Biochemist: A methionine on a helix of the phosphocarrier protein NPr, from Alphaproteobacteria, sits in the middle of the site covered by an 86-residue minibinder.

The target sequence is MTDTVTRQIEIVNEKGLHARAAAKLVEVVEGFDAQAEVSQDGQTTGADSIMGLLMLAASRGTTIDVRAWGPDAEALADAVSALVADRFGEDM

The starting binder is SKEELTEIFDAAIDIYKDDVEIAWDMIREYIKENVEEKEKERFLFALDSIKEYFEELEEDGEFKSKEERVKEFEKFVNDIIKFLQQ

The predicted pose of the binder on its target:
């Protein structure tokens, strides 16, 4: 049995999961005692890899799957959801 | 090879403190020669995007010191190494 938290999150910012967004996502993940993976279109990467996140090429309007595990998995998943919903802190 | 990858990327980290452009070029050339053609264009685009991000951080004064800038570059280089070895 895996004790994982899963979220389906829609990308809503104009530039999508570009370099600055990926860096912020990694920063959020590093703040928790947990790990996560991000998946799109059958491709999966660790949420702690800027290069891996960029290679997903997630654009506005697409949905990413976030799978988190560890002591803080729920909090990490909530924080990632909130970050994406906040357009990674971007105006658009 | 793993040894060649590590040697080249460790050298890029050493050079970064003295010549930022040469360090980025060393990584770029390794990717051009060693990443499969199918993925090469995406990889180089991602690399260039991260380089632009580092340039923005420098222009905006986000690096508090030369040492912090080098540390962030080293962290990124290790991310690339890990990504390429998986």
């Amino acid at each position: 049995m895996t004790d994982t938290v899963t979220r389906q999150i829609e990308i809503v910012n104009e530039k999508g999961l570009h370099a600055r967004a990926a860096a912020k996502l990694v920063e959020v993940v590093e703040g928790f005692d947990a790990q996560a993976e991000v998946s799109q279109d059958g491709q999966t990467t660790g949420a702690d890899s800027i290069m891996g996140l960029l290679m997903l090429a997630a654009s506005r309007g697409t949905t990413i799957d976030v799978r988190a595990w560890g002591p803080d998995a729920e909090a990490l998943a909530d924080a990632v959801s909130a970050l994406v919903a906040d357009r990674f802190g971007e105006d658009m | 090879s793993k040894e060649e990858l590590t040697e080249i990327f460790d050298a890029a980290i050493d050079i970064y403190k003295d010549d930022v452009e040469i360090a980025w070029d060393m990584i770029r050339e390794y990717i051009k020669e060693n990443v499969e053609e199918k993925e090469k264009e995406r990889f180089l685009f991602a690399l260039d995007s991260i380089k632009e991000y580092f340039e923005e951080l420098e222009e905006d004064g986000e690096f508090k010191s030369k040492e912090e800038r080098v540390k962030e570059f080293e962290k990124f280089v290790n991310d690339i190494i890990k990504f390429l070895q998986q």

How do they meet?

Structural biologist: All the structures and binding outcomes here are computed rather than measured. Binder helices 3 and 4 surround that methionine, the target's M51, and its nonpolar neighbors I50, L54 and M55. Around them, the target's R20, E30 and D48 form salt bridges with the binder.

Biochemist: Will the target be bound less tightly after the binder mutations R42M, Y53R and F76I?

Structural biologist: Yes, far less tightly, the prediction says. On helix 3, M42 still touches the target's M55 and adds A57, but cannot keep arginine's hydrogen bond to the M55 backbone. R53 retains the target's A19 and R20 but loses A23, and I76 on helix 4 leaves M51. The salt bridges to the target's R20 and E30 also go. Placing an arginine beside R20 may be unfavorable, but this step cannot single out a cause.

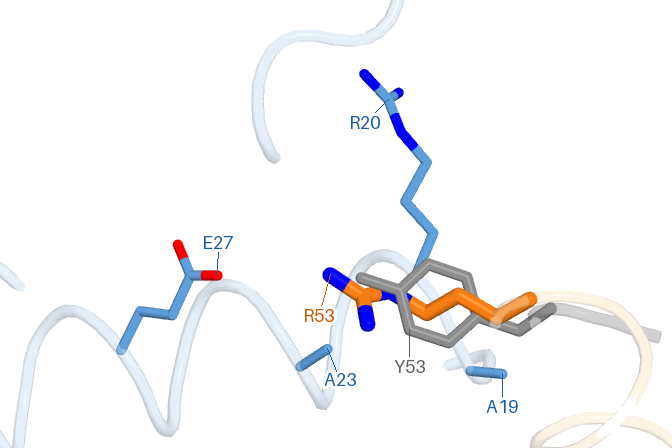
Binder Y53R with target A19, R20, A23 and E27; in the close-ups, the old side chain is gray, the new one orange and the target's residues blue. These views use one predicted model apiece and draw its polar contacts as dashes; a bond that most other predictions lack is treated as absent in the text.

Biochemist: Do I50L, K75E and K82R cost us anything in binding?

Structural biologist: No, predicted binding roughly holds, and we keep the starting design. The binder's I50 rested against the target's I50 and L54, whereas L50 only grazes that patch. On helix 4, E75 and R82 lose the lysines' salt bridges to the target's E30 and D48, and binder F76 leaves M51. Those bridges seem dispensable, at least in this combination.

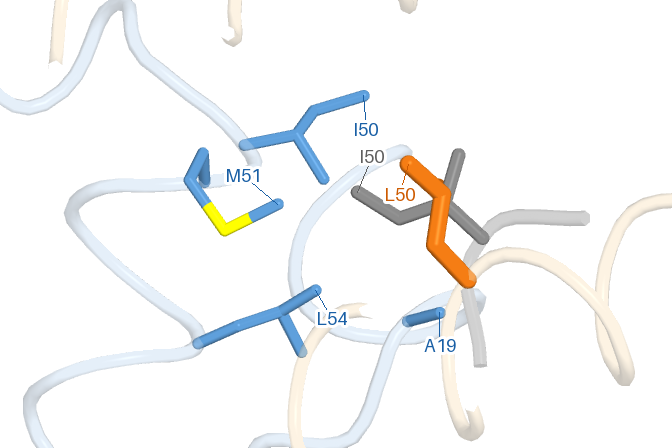
Binder I50L with target A19, I50, M51 and L54.

Biochemist: Can the F45Y variant out-bind the best design so far?

Structural biologist: No, it is predicted to tie, so it is not kept. Position 45 is on helix 3, but neither ring makes steady contact with the target, so the added hydroxyl has no evident partner there.

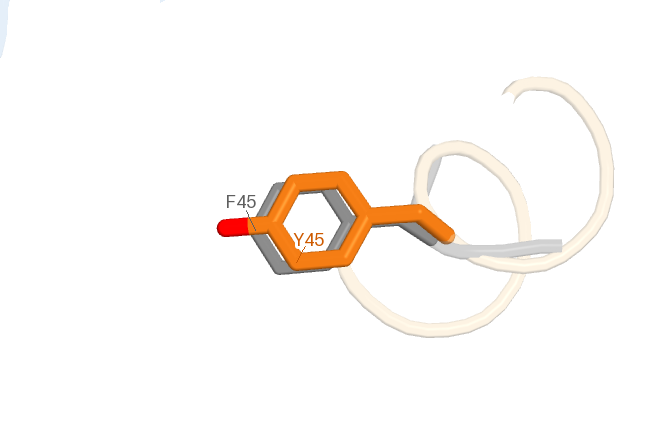
Binder F45Y, with no target residue close enough to draw.

Biochemist: Should I expect K82H to leave binding intact, or change it?

Structural biologist: Expect a change for the worse. Histidine, shorter and mostly uncharged, loses the salt bridge to the target's D48, and binder I80 comes off M51. Since the variant containing K82R lost that bridge without a net penalty, the bridge alone may not explain this.

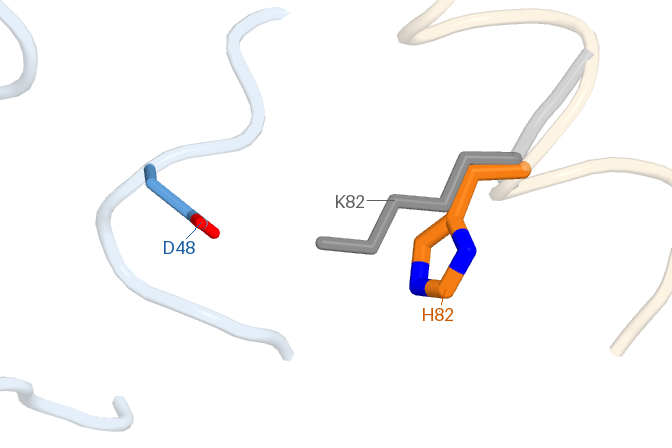
Binder K82H with target D48.

Biochemist: Does the binder bind better with F43D?

Structural biologist: No, it is predicted to be far worse. From helix 3, F43 lies against the target's M51 and M55, which aspartate hardly reaches. Nearby packing rearranges, binder D79 loses its hydrogen bond to target S49, and binder E56 loses its bridge to R20. The likely trouble is a small, charged group replacing a ring that covered nonpolar surface.

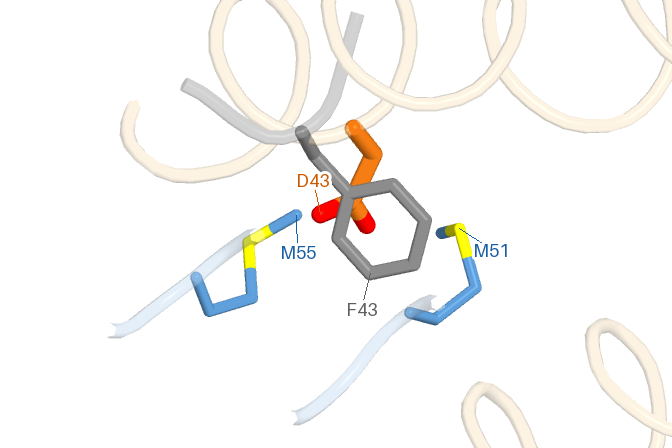
Binder F43D with target M51 and M55.

Biochemist: Will the target be bound less tightly after the binder's S49E?

Structural biologist: No, more tightly in the prediction, making this the best design so far. The helix 3 serine just brushed the target's A19, and the longer glutamate lightly touches H18 and L54 as well. Its negative charge may suit the neighborhood of H18 and R20, though such faint contacts do not establish the reason.

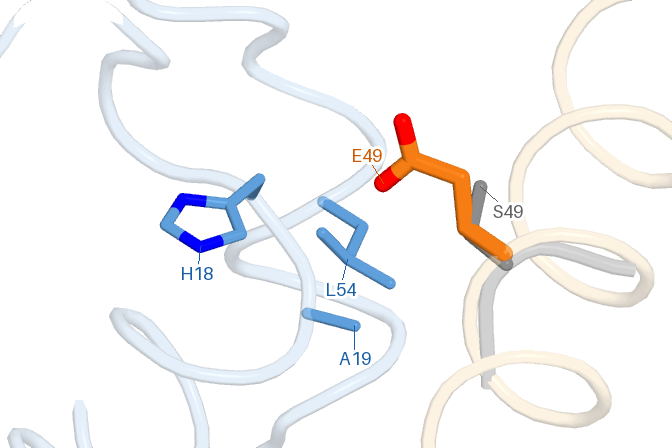
Binder S49E with target H18, A19 and L54.

Biochemist: With E49 carried forward, does F83L cost us anything?

Structural biologist: No, computed binding stays about level, and F83 remains. Its ring on helix 4 spans the target's M51, G52 and M55, while leucine covers only M51. Binder R42 gains a hydrogen bond to target Q43. A smaller nonpolar side chain apparently can serve here.

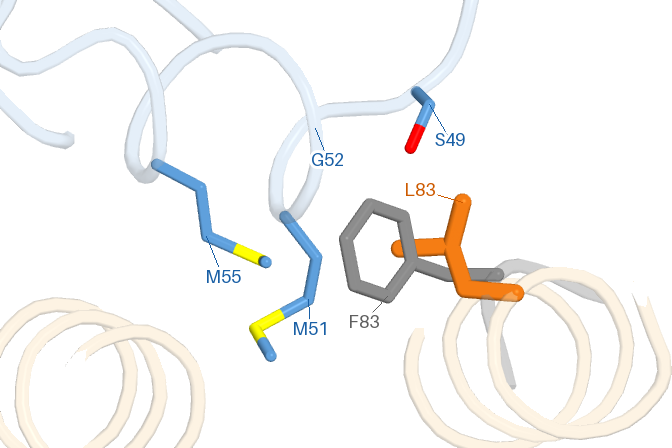
Binder F83L with target S49, M51, G52 and M55.

Biochemist: Can a variant with E36P and K66E out-bind the best design so far?

Structural biologist: No, the prediction is a tie, and neither mutation is kept. Position 36 is in a loop and 66 in helix 4, and neither has a steady hold on the target before or after.

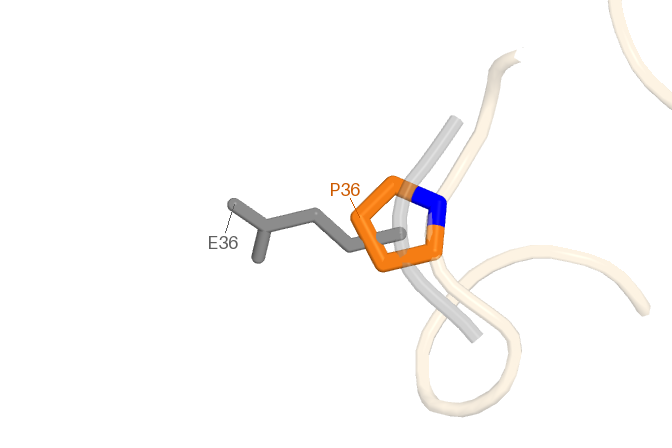
Binder E36P, with no target residue near enough to show.

Biochemist: Should I expect R42W to leave binding intact, or change it?

Structural biologist: Expect it to become much worse. Tryptophan still lies on the target's M55, adds A57, and hydrogen-bonds to the backbone of L54 instead of M55. Binder I80 loses M51. These contacts hardly explain so large a drop; perhaps this edge of the site suits a flexible, charged arginine better than a rigid ring.

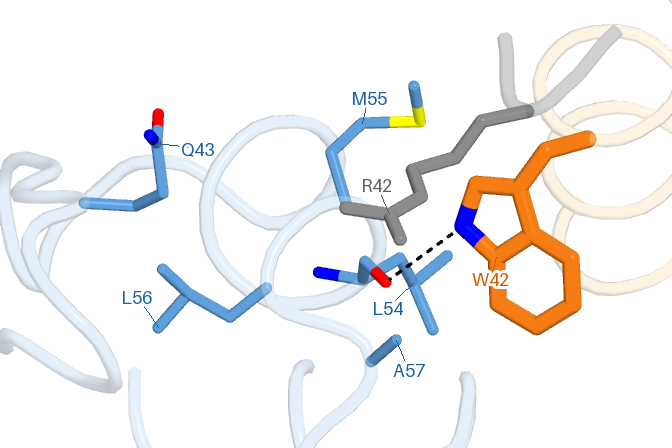
Binder R42W with target Q43, L54, M55, L56 and A57.

Biochemist: Does the binder bind better with L47S and D79H?

Structural biologist: No, far worse by prediction, with no reliable placement on the target. L47, on helix 3, only skimmed the target's M51. D79, on helix 4, hydrogen-bonded to the target's S49 and the backbone of its I50 and M51. A carboxylate is well suited to capping the exposed backbone NH groups at the start of a helix, and histidine probably cannot match it. Serine at 47 might also weaken the binder's own core.

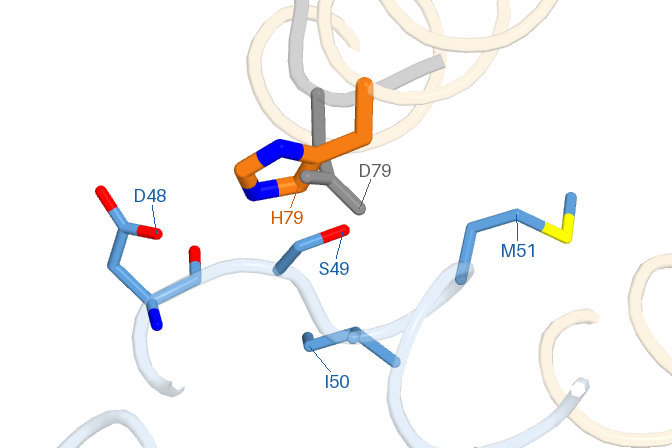
Binder D79H with target D48, S49, I50 and M51.

Biochemist: Will the target be bound less tightly after E49H, D60N and D79E?

Structural biologist: Yes, much less tightly, as modelled. Binder H49 settles against the target's L54, and position 60 on helix 3 still only grazes R20. E79 keeps the hydrogen bond to target S49 but loses those to the backbone. Binder R42 gains a bond to Q43, while A46 loses L54 and K75 loses E30. Glutamate may be too long for the cap despite its matching charge, although E49 is removed in the same step.

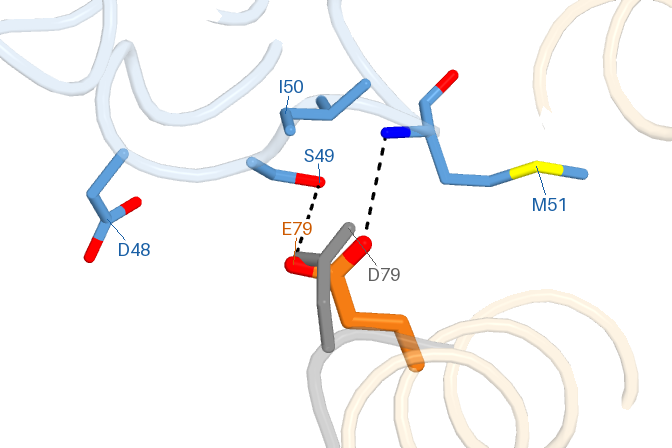
Binder D79E with target D48, S49, I50 and M51.

Biochemist: Do A46G and D79F cost us anything?

Structural biologist: Yes, a great deal of predicted binding is lost. A46 on helix 3 fitted against the target's M51 and L54, whereas glycine only skims L54 and M55. F79 trades aspartate's hydrogen bonds for packing on the target's M51, G52 and M55. The binder shifts, making new contacts through F45, E49 and I50, but its R42 comes off M55 and its F43 off M51. The new packing seems a poor substitute, and glycine may also loosen the helix.

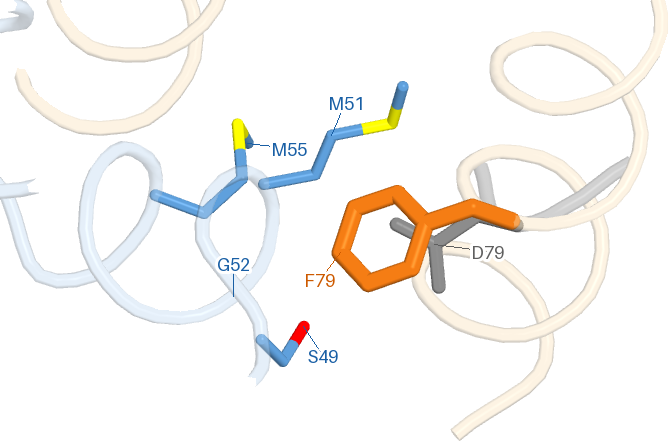
Binder D79F with target S49, M51, G52 and M55, the old binder laid onto the new pose.

Biochemist: Can a variant with I50L and F76L out-bind the best design so far?

Structural biologist: Yes, it is predicted to, and both mutations carry forward. Binder L50 sits on the target's I50 and L54, as isoleucine did. L76 gives up phenylalanine's contact with M51 and just brushes the target's I50, and binder A46 also leaves M51. These contacts do not explain the gain. The leucines may fit better between the binder's helices, but neither can be credited alone, and I50L previously appeared in a tie.

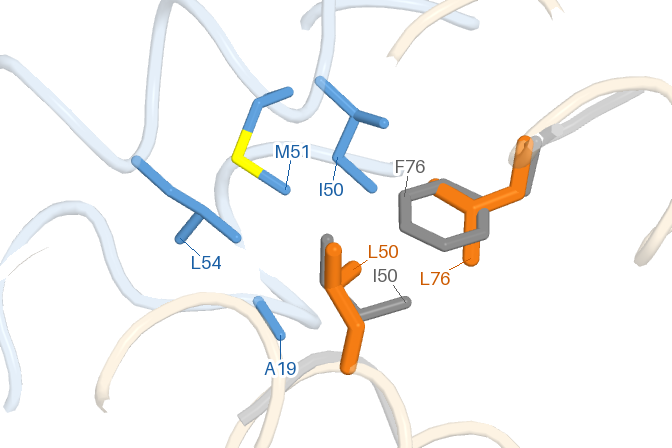
Binder I50L and F76L with target A19, I50, M51 and L54.

Biochemist: Should I expect F83Q to leave binding intact, or change it?

Structural biologist: Expect a change for the worse. Glutamine keeps the target's M51 and G52 and adds a hydrogen bond to its S49, but loses M55; binder A46 regains M51. Leucine also lost M55 and tied, so the likelier problem is a polar amide on a nonpolar patch.

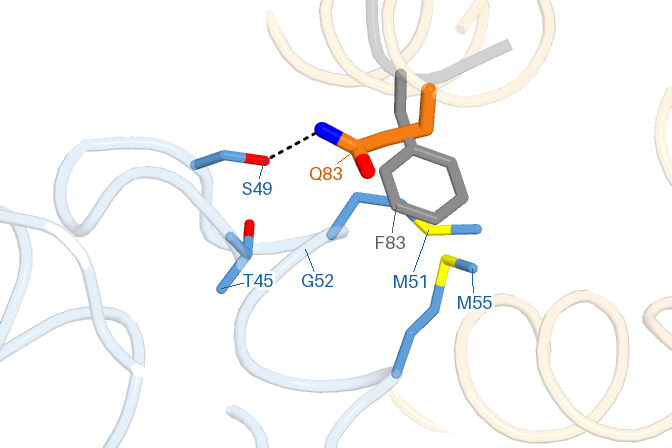
Binder F83Q with target T45, S49, M51, G52 and M55.

Biochemist: Does the binder bind better with L50G and F83D?

Structural biologist: No, the prediction is far worse and yields no trustworthy arrangement. Glycine removes the side chain that covered the target's I50 and L54, and aspartate puts a charge in place of the ring over M51, G52 and M55. Either could plausibly undermine the nonpolar center of the interface.

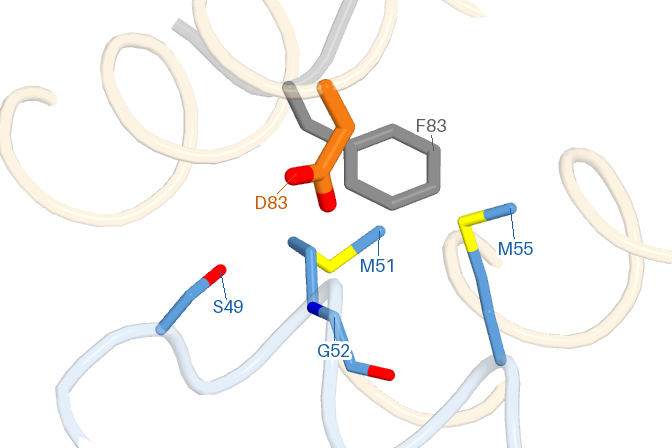
Binder F83D with target S49, M51, G52 and M55.

Biochemist: Will the target be bound less tightly after L50N, Y53W and D79R?

Structural biologist: Yes, far less tightly in the prediction, and the binder's position is too uncertain to read new contacts. Asparagine makes the partner of the target's I50 and L54 polar, tryptophan enlarges the ring that lay over A19, R20 and A23, and arginine replaces the capping aspartate with a long, positive side chain. Their separate effects are unknown.

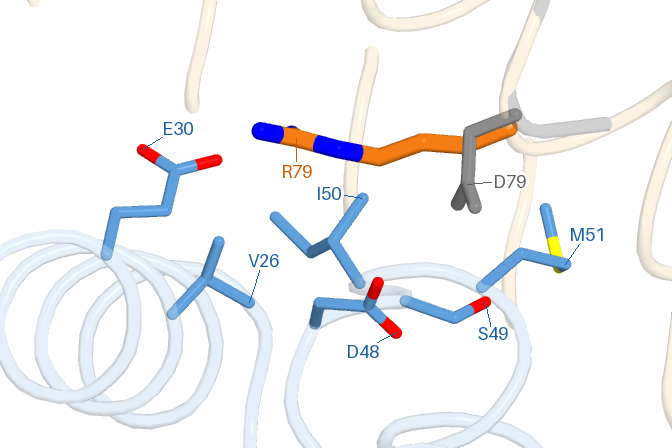
Binder D79R with target V26, E30, D48, S49, I50 and M51, the variant laid onto the earlier design's pose.

Biochemist: Do E39Q, L57M and D60N cost us anything?

Structural biologist: No, they gain predicted binding, giving a new best design so far. All lie on helix 3 and touch the target only lightly before and after, 39 at M55, and 57 and 60 at R20. Binder E62, in a loop, gains a salt bridge to R20, while R42 loses its bond to the M55 backbone. Removing nearby negative charge may let E62 approach R20, but no mutation is isolated, and D60N also appeared in a much poorer variant.

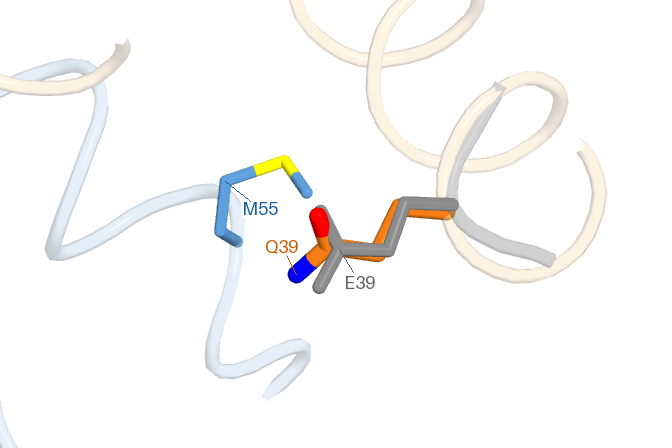
Binder E39Q with target M55.

Biochemist: Can a variant with F43W, E62T and F83I out-bind that design?

Structural biologist: No, it is predicted to fall far short. W43 still covers the target's M51 and M55, but T62 loses the bridge to R20 and I83 keeps only M51. Binder A46 loses L54 and K75 loses E30, although R42 regains its M55 backbone bond and L50 reaches M51. Tryptophan's bulk, isoleucine's branching or the missing charge could each contribute.

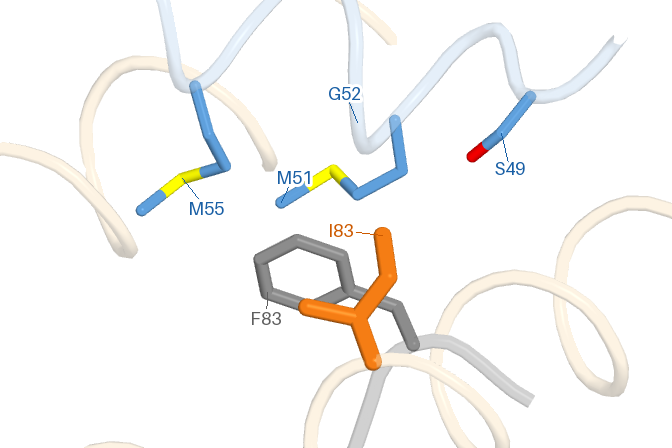
Binder F83I with target S49, M51, G52 and M55.

Biochemist: Which design is best overall?

Structural biologist: The one carrying E39Q, S49E, I50L, L57M, D60N and F76L. It is predicted to bind far better than the start, with a confidently modelled interface.

Its sequence is SKEELTEIFDAAIDIYKDDVEIAWDMIREYIKENVEEKQKERFLFALDELKEYFEEMEENGEFKSKEERVKEFEKLVNDIIKFLQQ

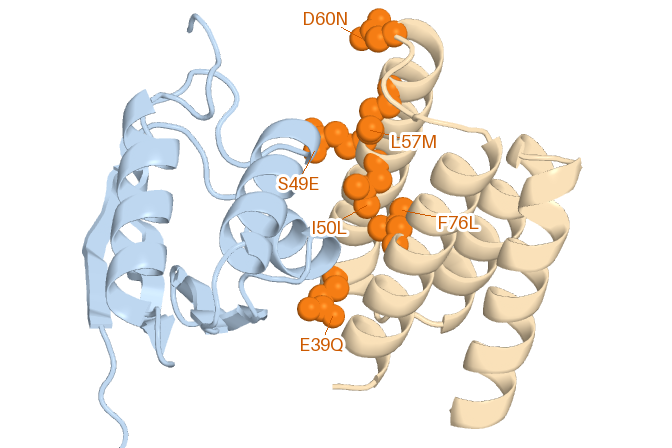
The whole final complex, with the target pale blue, the binder pale orange and side chains that differ from the start as orange spheres.

Biochemist: What does this target want from a binder?

Structural biologist: The predictions favor nonpolar cover for the target's I50, M51, L54 and M55: phenylalanine at binder position 43, phenylalanine or leucine at 83, and leucine at both 50 and 76, supported by A46 and I80. They favor aspartate at 79 against the target's S49 and the following backbone, though every replacement came with other mutations.

Around that center, they favor binder R42, which in the final model lies on the target's M55 and A57 and bonds to its L54 backbone. Binder E49 meets the target's H18 and the A19 backbone, Y53 covers A19, R20 and A23, and E56 and E62 pair with R20. The bridges from binder K75 and K82 look less essential.

They argue against aspartate at 43, glutamine at 83, tryptophan at 42 and histidine at 82 and, less directly, against glycine or polar residues at 50 and anything longer or bulkier than aspartate at 79.